Editing a minibinder against cyanuric acid amidohydrolase

The target is cyanuric acid amidohydrolase from Methylobacterium sp.: MPRRAEILRLPMAAPDDVSAIAASLRDGRLDPGDVVAVFAKTEGNGCVNDFTRPLAVQALRGLFGPLIGEAALGRIAMVMSGGTEGGLSPHWLVIAAREAAGPGPALAVGQARTPPLAAEDLGRRAQVEMVAAGVRAAMREAGLDAGQVHYVQVKCPLLTSERIGAALARGAAPATRDTLKSMGLSRAAAALGAALALGEVPAAAIGETVAETDPGRHARRCGASAGVELLDHEVVVMGMSPDWTGPLVIDHAVMADAIDLRPVAACLGRLGLLGPDGFVDEAGRARLAALLAKAEASADGAIRGRRHTMLTDSDIAPTRHARGFVAGALAGLVGATDLFVSGGAEFQGPDGGGPVAVIARRSGAAGPA

The starting design is a minibinder of 71 residues: GLEEALRTLYRKLKALERAWDRFDRAKQAHEDDENGDDAIQDEYNRAMEAVMRAHMAAYLAYIAVRNELRQ

Folding the sequences together gives this model.
Amino acid sequence: MPRRAEILRLPMAAPDDVSAIAASLRDGRLDPGDVVAVFAKTEGNGCVNDFTRPLAVQALRGLFGPLIGEAALGRIAMVMSGGTEGGLSPHWLVIAAREAAGPGPALAVGQARTPPLAAEDLGRRAQVEMVAAGVRAAMREAGLDAGQVHYVQVKCPLLTSERIGAALARGAAPATRDTLKSMGLSRAAAALGAALALGEVPAAAIGETVAETDPGRHARRCGASAGVELLDHEVVVMGMSPDWTGPLVIDHAVMADAIDLRPVAACLGRLGLLGPDGFVDEAGRARLAALLAKAEASADGAIRGRRHTMLTDSDIAPTRHARGFVAGALAGLVGATDLFVSGGAEFQGPDGGGPVAVIARRSGAAGPA
Amino acid sequence: GLEEALRTLYRKLKALERAWDRFDRAKQAHEDDENGDDAIQDEYNRAMEAVMRAHMAAYLAYIAVRNELRQ
Repeated sequence: MPRRAEILRLPMAAPDDVSAIAASLRDGRLDPGDVVAVFAKTEGNGCVNDFTRPLAVQALRGLFGPLIGEAALGRIAMVMSGGTEGGLSPHWLVIAAREAAGPGPALAVGQARTPPLAAEDLGRRAQVEMVAAGVRAAMREAGLDAGQVHYVQVKCPLLTSERIGAALARGAAPATRDTLKSMGLSRAAAALGAALALGEVPAAAIGETVAETDPGRHARRCGASAGVELLDHEVVVMGMSPDWTGPLVIDHAVMADAIDLRPVAACLGRLGLLGPDGFVDEAGRARLAALLAKAEASADGAIRGRRHTMLTDSDIAPTRHARGFVAGALAGLVGATDLFVSGGAEFQGPDGGGPVAVIARRSGAAGPA
Repeated sequence: GLEEALRTLYRKLKALERAWDRFDRAKQAHEDDENGDDAIQDEYNRAMEAVMRAHMAAYLAYIAVRNELRQ
């Protein structure tokens, strides 16, 4: 069945502020029954104690639930990523798909939800394999093969004290008793699962735990975010398909480090978004539907041989430093701050780098991209 | 009404202050723990989670006040 994707990038004045989404539903830009995913960049710190993510989920459920019912609400992937670090603008990305005839290729979107993850499986091969199956299911749903995929977003669980306690009571042994560390382990397993499904990492390179996995491997097209608000994985796969239509296209790049803007600029250039001076201009920004990126502090404490202080700061967590730093670089290139930059990039691009996905509307003409 | 919403907000802010105090102590104990004591780790986890719950409750109470003021 031919399909068309739509993405609305909407302002968020507070973590509970769904008013821009509600307006889009009222004025008919968006049919609530067509929504397949909502991503949000929320303020907060992006850690276990970040209430902005469950609050945003509660607000979305309050908006959509009365309109579409609980069963349909359960089919919407909700990916809340905490942490704007002052410079990024909180925003919603509302992703929809509907039946439509027309020429391709165009942006295709697929989604899947995994079974609940046992606490003792978090950070282990079992989680990697579960996510890989979820990614393949989302790919089948969208009609995408691995070569057509440009980005995979995975929302993955973390371990709370309750989840750890329940596992121990059953005689099971989680990989860690540290809830913060569990976030990184879960993101790592999710990224490796995406890499496995996309053929970017061979199964033999994946250890029994993510810590035993070849550190030279990484996913090139995956962002993973961990959250307290779920026990399973929500997977959204995006790519280009001749069986999909509409004005949206996607491409991606991989940053080798926190300032590696050259491949991002090349990606923006392929999408026709750069002005004559090599930056996104007003016309390009008007066509930009979304930018998604991962950020992390390089483990060796350096960027291109110069010491950074993200890992040793006594006040600000490394993931917050990295989000702010990478966000500033990307915002400078794009000329906008409503970018979906999330922290914690274990196995998501090279160490200190990360993938960047860009979604754009084609120019108004039906000519070449 | 507004008066009830303000009283609730006050109570939630006091609870949030206590949760932050607990978290600060737990974080310090965790940073000082050279041996990886399970009880210290468990308290750090619980204190962190308690901050999240108390902060959300305070923010919901603030929203209730904001809504009353807009009426």

The site has a largely nonpolar middle, formed by target V48, N49, F51, P54 and L55. On one side lie the target loops carrying T160, S161 and R177 to L180, and on the other lies target D16. The binder lays its second helix across all of these. Every structure and outcome here reflects a prediction model's picture of the interface, and none is measured. Each step edits binder residues in the parent, the best design so far.

The first step makes R7E, M56F and L60Q. Binder R7, in the first helix, has no lasting contact. In the second helix, M56 rests against target F51, P54 and L55, and L60 grazes target L55 and Q58. Compared with the parent, the variant's predicted binding is better, and all three edits are kept. F56 lies against target P54 and L55, while Q60 hydrogen bonds to target Q58. An amide plausibly suits that polar neighbour better than leucine does, though no edit can be credited alone.

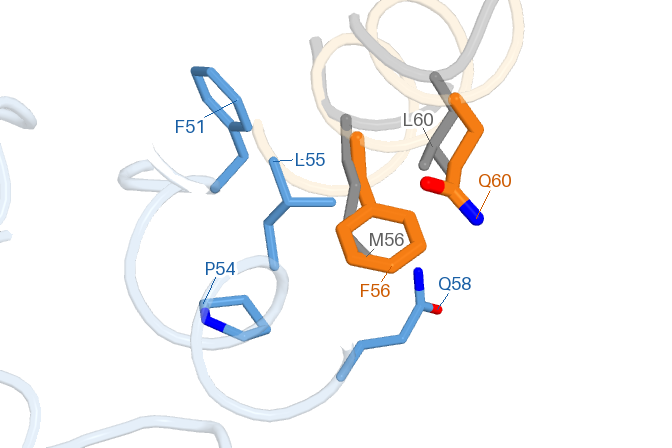
M56F and L60Q beside target F51, P54, L55 and Q58, with old side chains gray, new ones orange and target residues blue. Throughout, dashed lines are the polar contacts of just the one model drawn; the text counts only contacts that most of the models share.

Next come R46Q, I63F and R66V. Binder R46 touches target S161, while I63 leans on target D16 and R66 forms a salt bridge with it. Modelled binding drops sharply, and the parent stays. The binder shifts position, Q46 only brushes S161, and F63 still meets D16. Valine cannot pair with that carboxylate, so the lost salt bridge is a likely contributor.

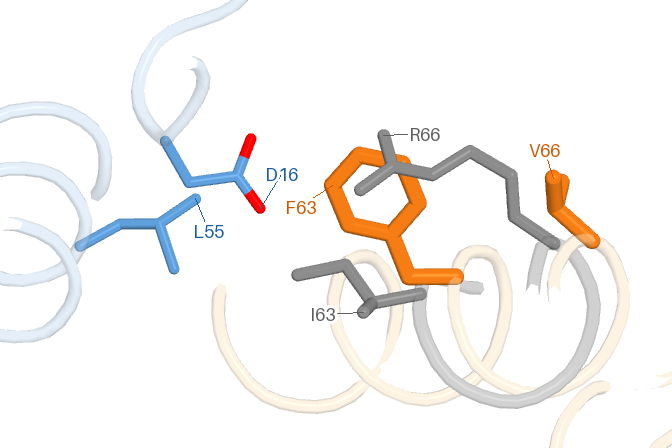
I63F and R66V with target D16 and L55.

E34P, in a binder loop, comes with A64P and E68Y in the second helix. None of the old residues holds a contact with the target. The set is predicted to be favorable for binding and is carried forward. The new residues also stay off the target, while binder F56 gains target Q58 and binder R46 leaves target S161. These contacts do not explain the gain, and proline in a helix is usually a liability.

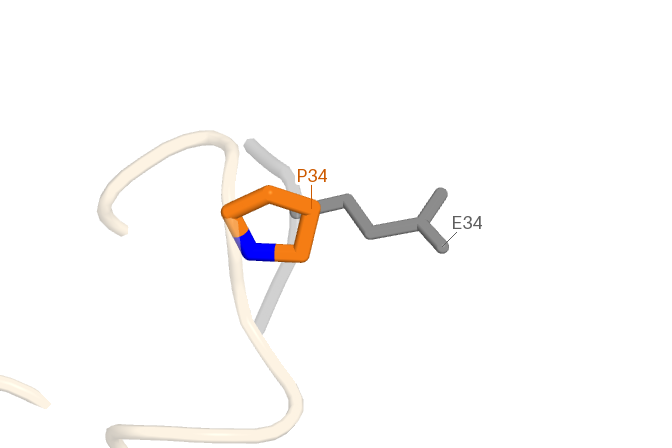
E34P, with no target residue near enough to draw.

The following step makes D38E, D42T and Q60P. Binder D38 and D42 both form salt bridges with target R177, and Q60 hydrogen bonds to target Q58. Predicted affinity is badly compromised, so the edits are dropped. E38 keeps its bridge, but T42 and P60 lose their partners. Binder F56 also loses Q58, although M48 gains target N49. The missing polar contacts may be responsible, and proline may distort the helix where it meets the target.

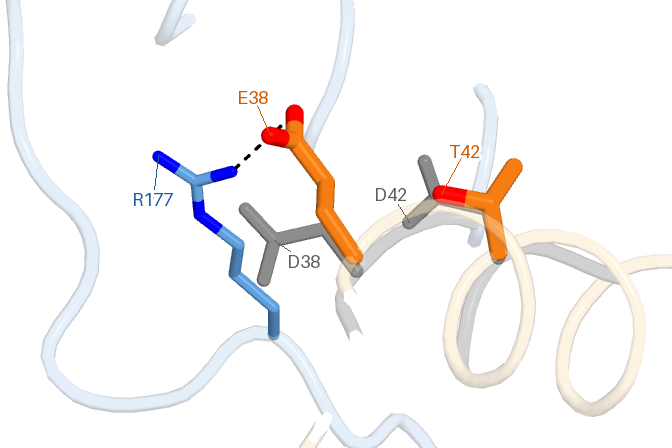
D38E and D42T with target R177.

L13E, W20Q and K27E all fall in the first helix. Of the old residues only W20 reaches the target, grazing its N49. Together they probably improve binding, by the model's account, and the variant becomes the parent. None of the new residues keeps a target contact, but binder R46 regains target S161 and M48 picks up target N49. The effect may be indirect, through helix packing or overall charge.

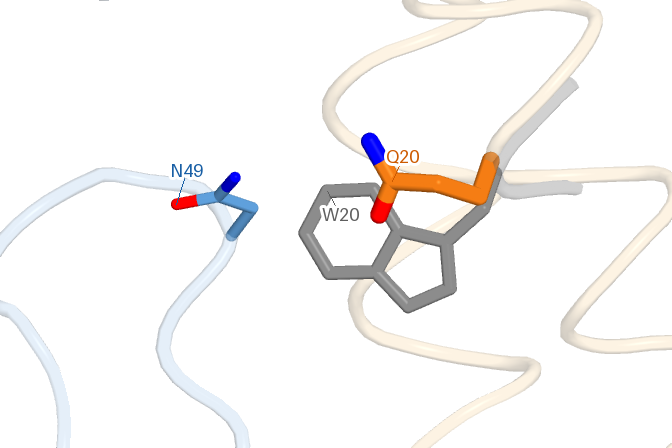
W20Q with target N49.

Now consider D38L, M48K and R66E. Binder D38 pairs with target R177, M48 sits against target V48 and N49, and R66 pairs with target D16. Computed affinity sinks far below that of the parent, which is retained. The model cannot place the variant reliably, so its contacts are unknown. Plausibly, leucine forfeits a salt bridge, lysine brings charge against a nonpolar side chain, and glutamate repels D16.

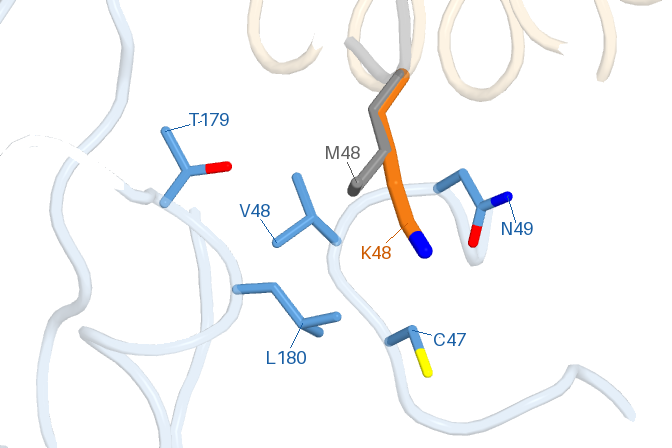
M48K overlaid on the parent's pose, with target V48, N49, T179 and L180.

In E4R, F23L and F56L, the first two positions lie off the interface, while F56 covers target P54, L55 and Q58. Against the parent, predicted binding is judged about equivalent, and the edits are not kept. L56 holds only L55, and L23 skims target N49. Elsewhere, binder Y44 and M48 gain target L180 and M52 gains target P54, while R46 loses target S161 and M48 loses target N49. These changes may offset one another, and a ring at position 56 seems dispensable.

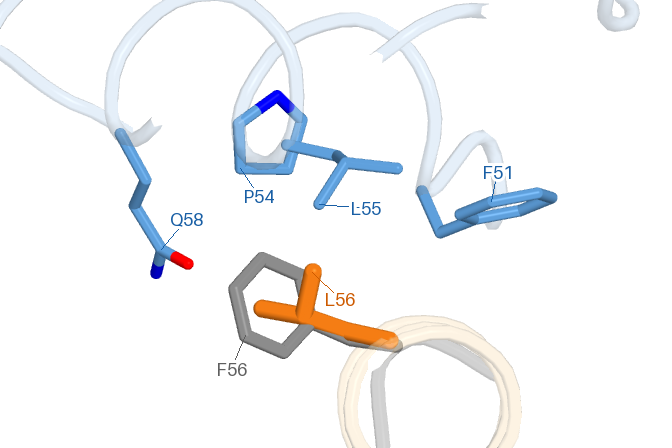
F56L with target F51, P54, L55 and Q58.

The next edits are T8R, M48F and Y59L. Binder T8 has no stable partner, M48 meets target V48 and N49, and Y59 spans target P15, F51 and L55. Binding falls steeply in the model, and the parent stands. No dependable arrangement of the complex emerges. A rigid ring may fit poorly where methionine can bend, and leucine may cover too little of the tyrosine's patch.

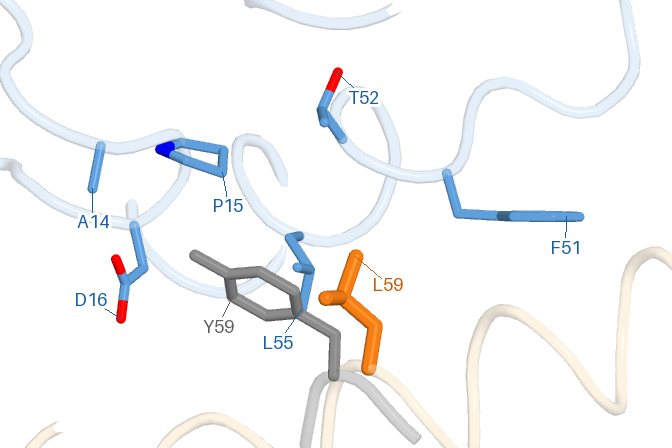
Y59L with nearby target residues, including P15, F51 and L55.

Q41N, I63F and R66K each stay within a chemical family. Binder Q41 lies along target R177 and D178, while I63 and R66 engage target D16. The combination is predicted to be strongly unfavorable for binding and is set aside. The binder's placement becomes uncertain. Asparagine and lysine have less reach than the residues they replace, and phenylalanine adds bulk, so shape may matter as well as charge.

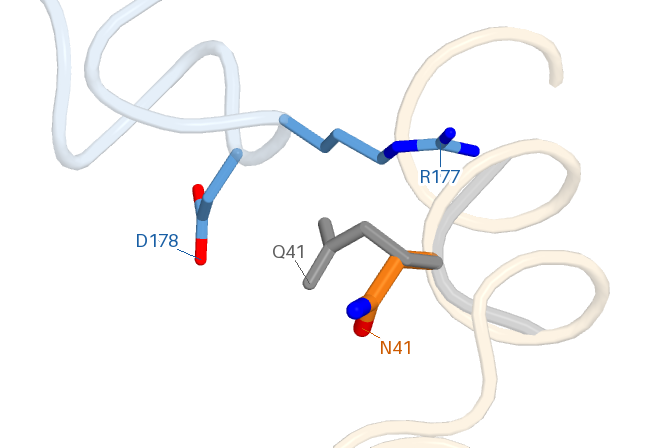
Q41N overlaid on the parent's pose, with target R177 and D178.

Another step combines D38F, E49A and R66M. Binder D38 and R66 bridge to target R177 and D16, respectively. Binder E49 lies against target T160 and S161, hydrogen bonding to the serine's backbone and side chain. Expected affinity is severely reduced, and the parent is unchanged. The model finds no convincing way to seat the binder, perhaps because nonpolar side chains cannot supply any of these polar interactions.

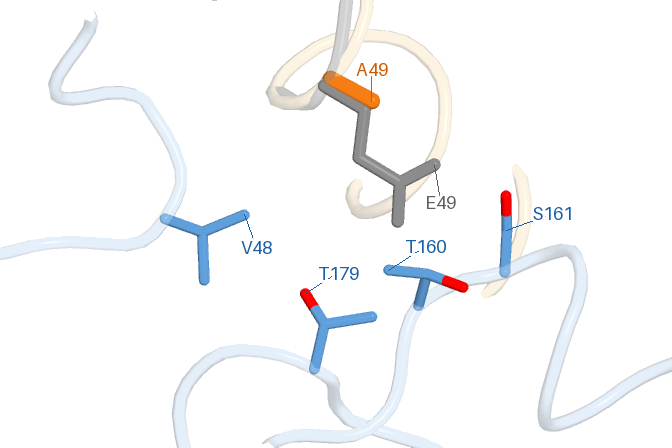
E49A overlaid on the parent's pose, with target V48, T160, S161 and T179.

R46K, E49I and I63L alter the binder residues that meet target S161, along with the isoleucine beside target D16. The prediction is that they greatly impair binding, so they are discarded. The new contacts cannot be read with confidence. Losing the glutamate's hydrogen bonds is the likeliest cause, though the milder edits may contribute.

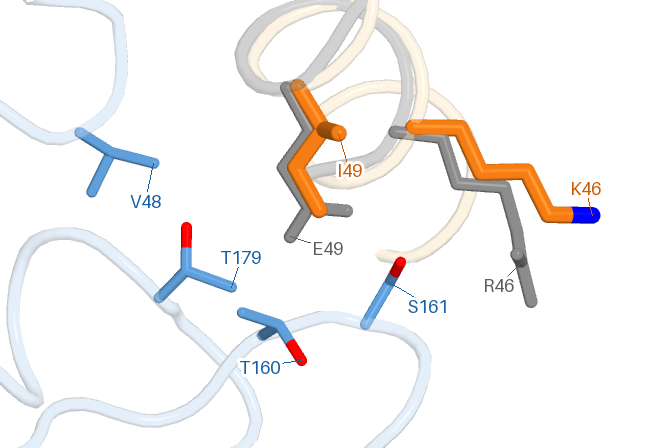
E49I and R46K overlaid on the parent's pose, with target V48, T160, S161 and T179.

Then come Q41F, R46N and V51A. Binder Q41 touches target R177 and D178, R46 touches target S161, and V51 touches target N49. Predicted affinity lands far below the parent's, and the edits are rejected. F41 keeps only D178, and A51 loses N49. N46 hydrogen bonds to S161, but binder E49 loses its bond to that side chain. The new bond apparently fails to make up for the losses.

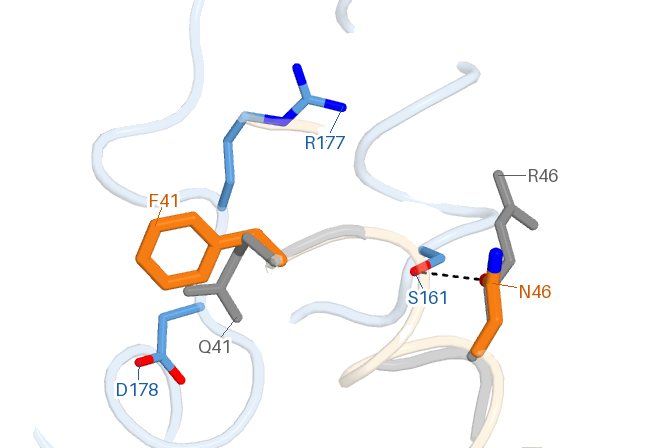
Q41F and R46N with target S161, R177 and D178.

Take Y44V, V51A and R66A. Binder Y44 just reaches target L180, V51 rests on target N49, and R66 pairs with target D16. Modelled binding is judged far worse than that of the parent, which remains. The variant has no well-defined position on the target. All three side chains shrink, which presumably removes both packing and a salt bridge.

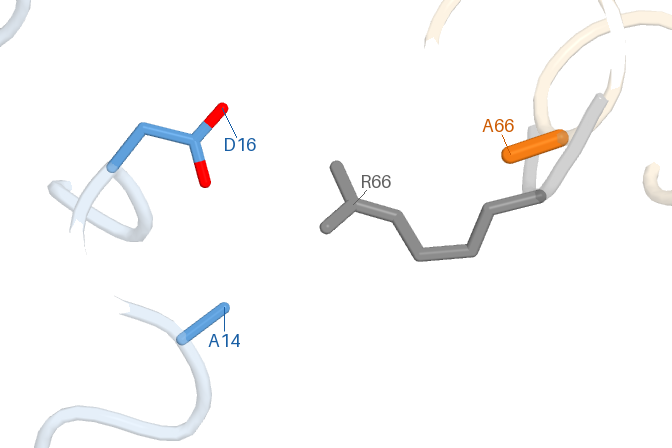
R66A with target A14 and D16.

Q41R, E49M and Q60W replace the binder's partners for target R177 and D178, for target T160 and S161, and for target Q58, respectively. Binding drops heavily, according to the model, and the parent is kept. No trustworthy complex is predicted. Arginine may repel R177, methionine cannot reproduce the glutamate's hydrogen bonds, and tryptophan may crowd Q58.

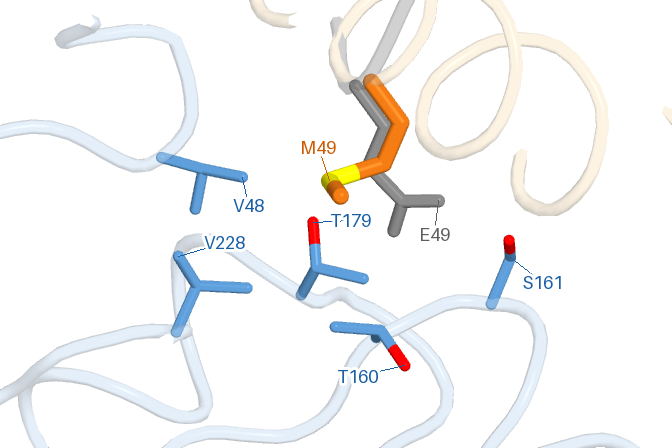
E49M overlaid on the parent's pose, with target residues including T160, S161 and T179.

The best design carries R7E, L13E, W20Q, K27E, E34P, M56F, L60Q, A64P and E68Y: GLEEALETLYRKEKALERAQDRFDRAEQAHEDDPNGDDAIQDEYNRAMEAVMRAHFAAYQAYIPVRNYLRQ

It is predicted to bind far better than the start, and its interface is modelled with confidence.

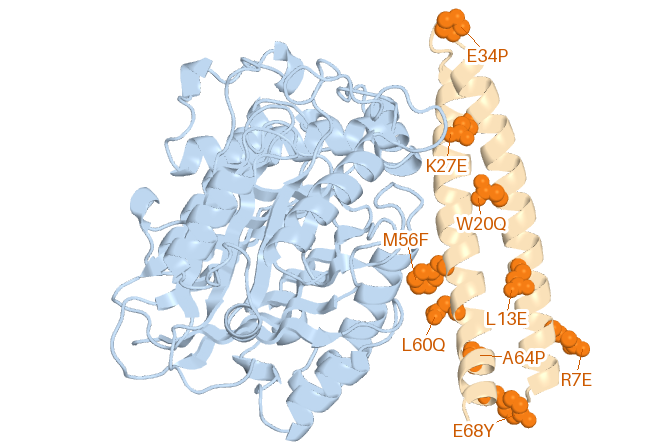
The final complex, with the target pale blue, the binder pale orange and side chains that differ from the start as orange spheres.

The predictions favor a helix with a nonpolar centre and polar anchors on either side. In the centre, binder M48, V51, M52, H55, F56 and Y59 cover the surface around target N49, F51 and L55, and position 56 appears to accept leucine too. On one side, they favor acidic D38 and amide-bearing Q41 and N45 along the target loop from R177 to T179, with binder E49 bonded to target S161. On the other, they favor Q60 facing target Q58, and I63 and R66 at target D16.

Because the edits come in groups, each position's role is an inference, and binder N45, M52 and H55 are never varied. Still, every variant that replaces binder Q41, E49 or R66 is predicted to bind far worse, as is every one that alters D38, R46, M48, V51 or I63. The predictions argue against shortening the anchors, making them nonpolar or reversing their charge, and leave the most freedom at positions that make little or no contact with the target.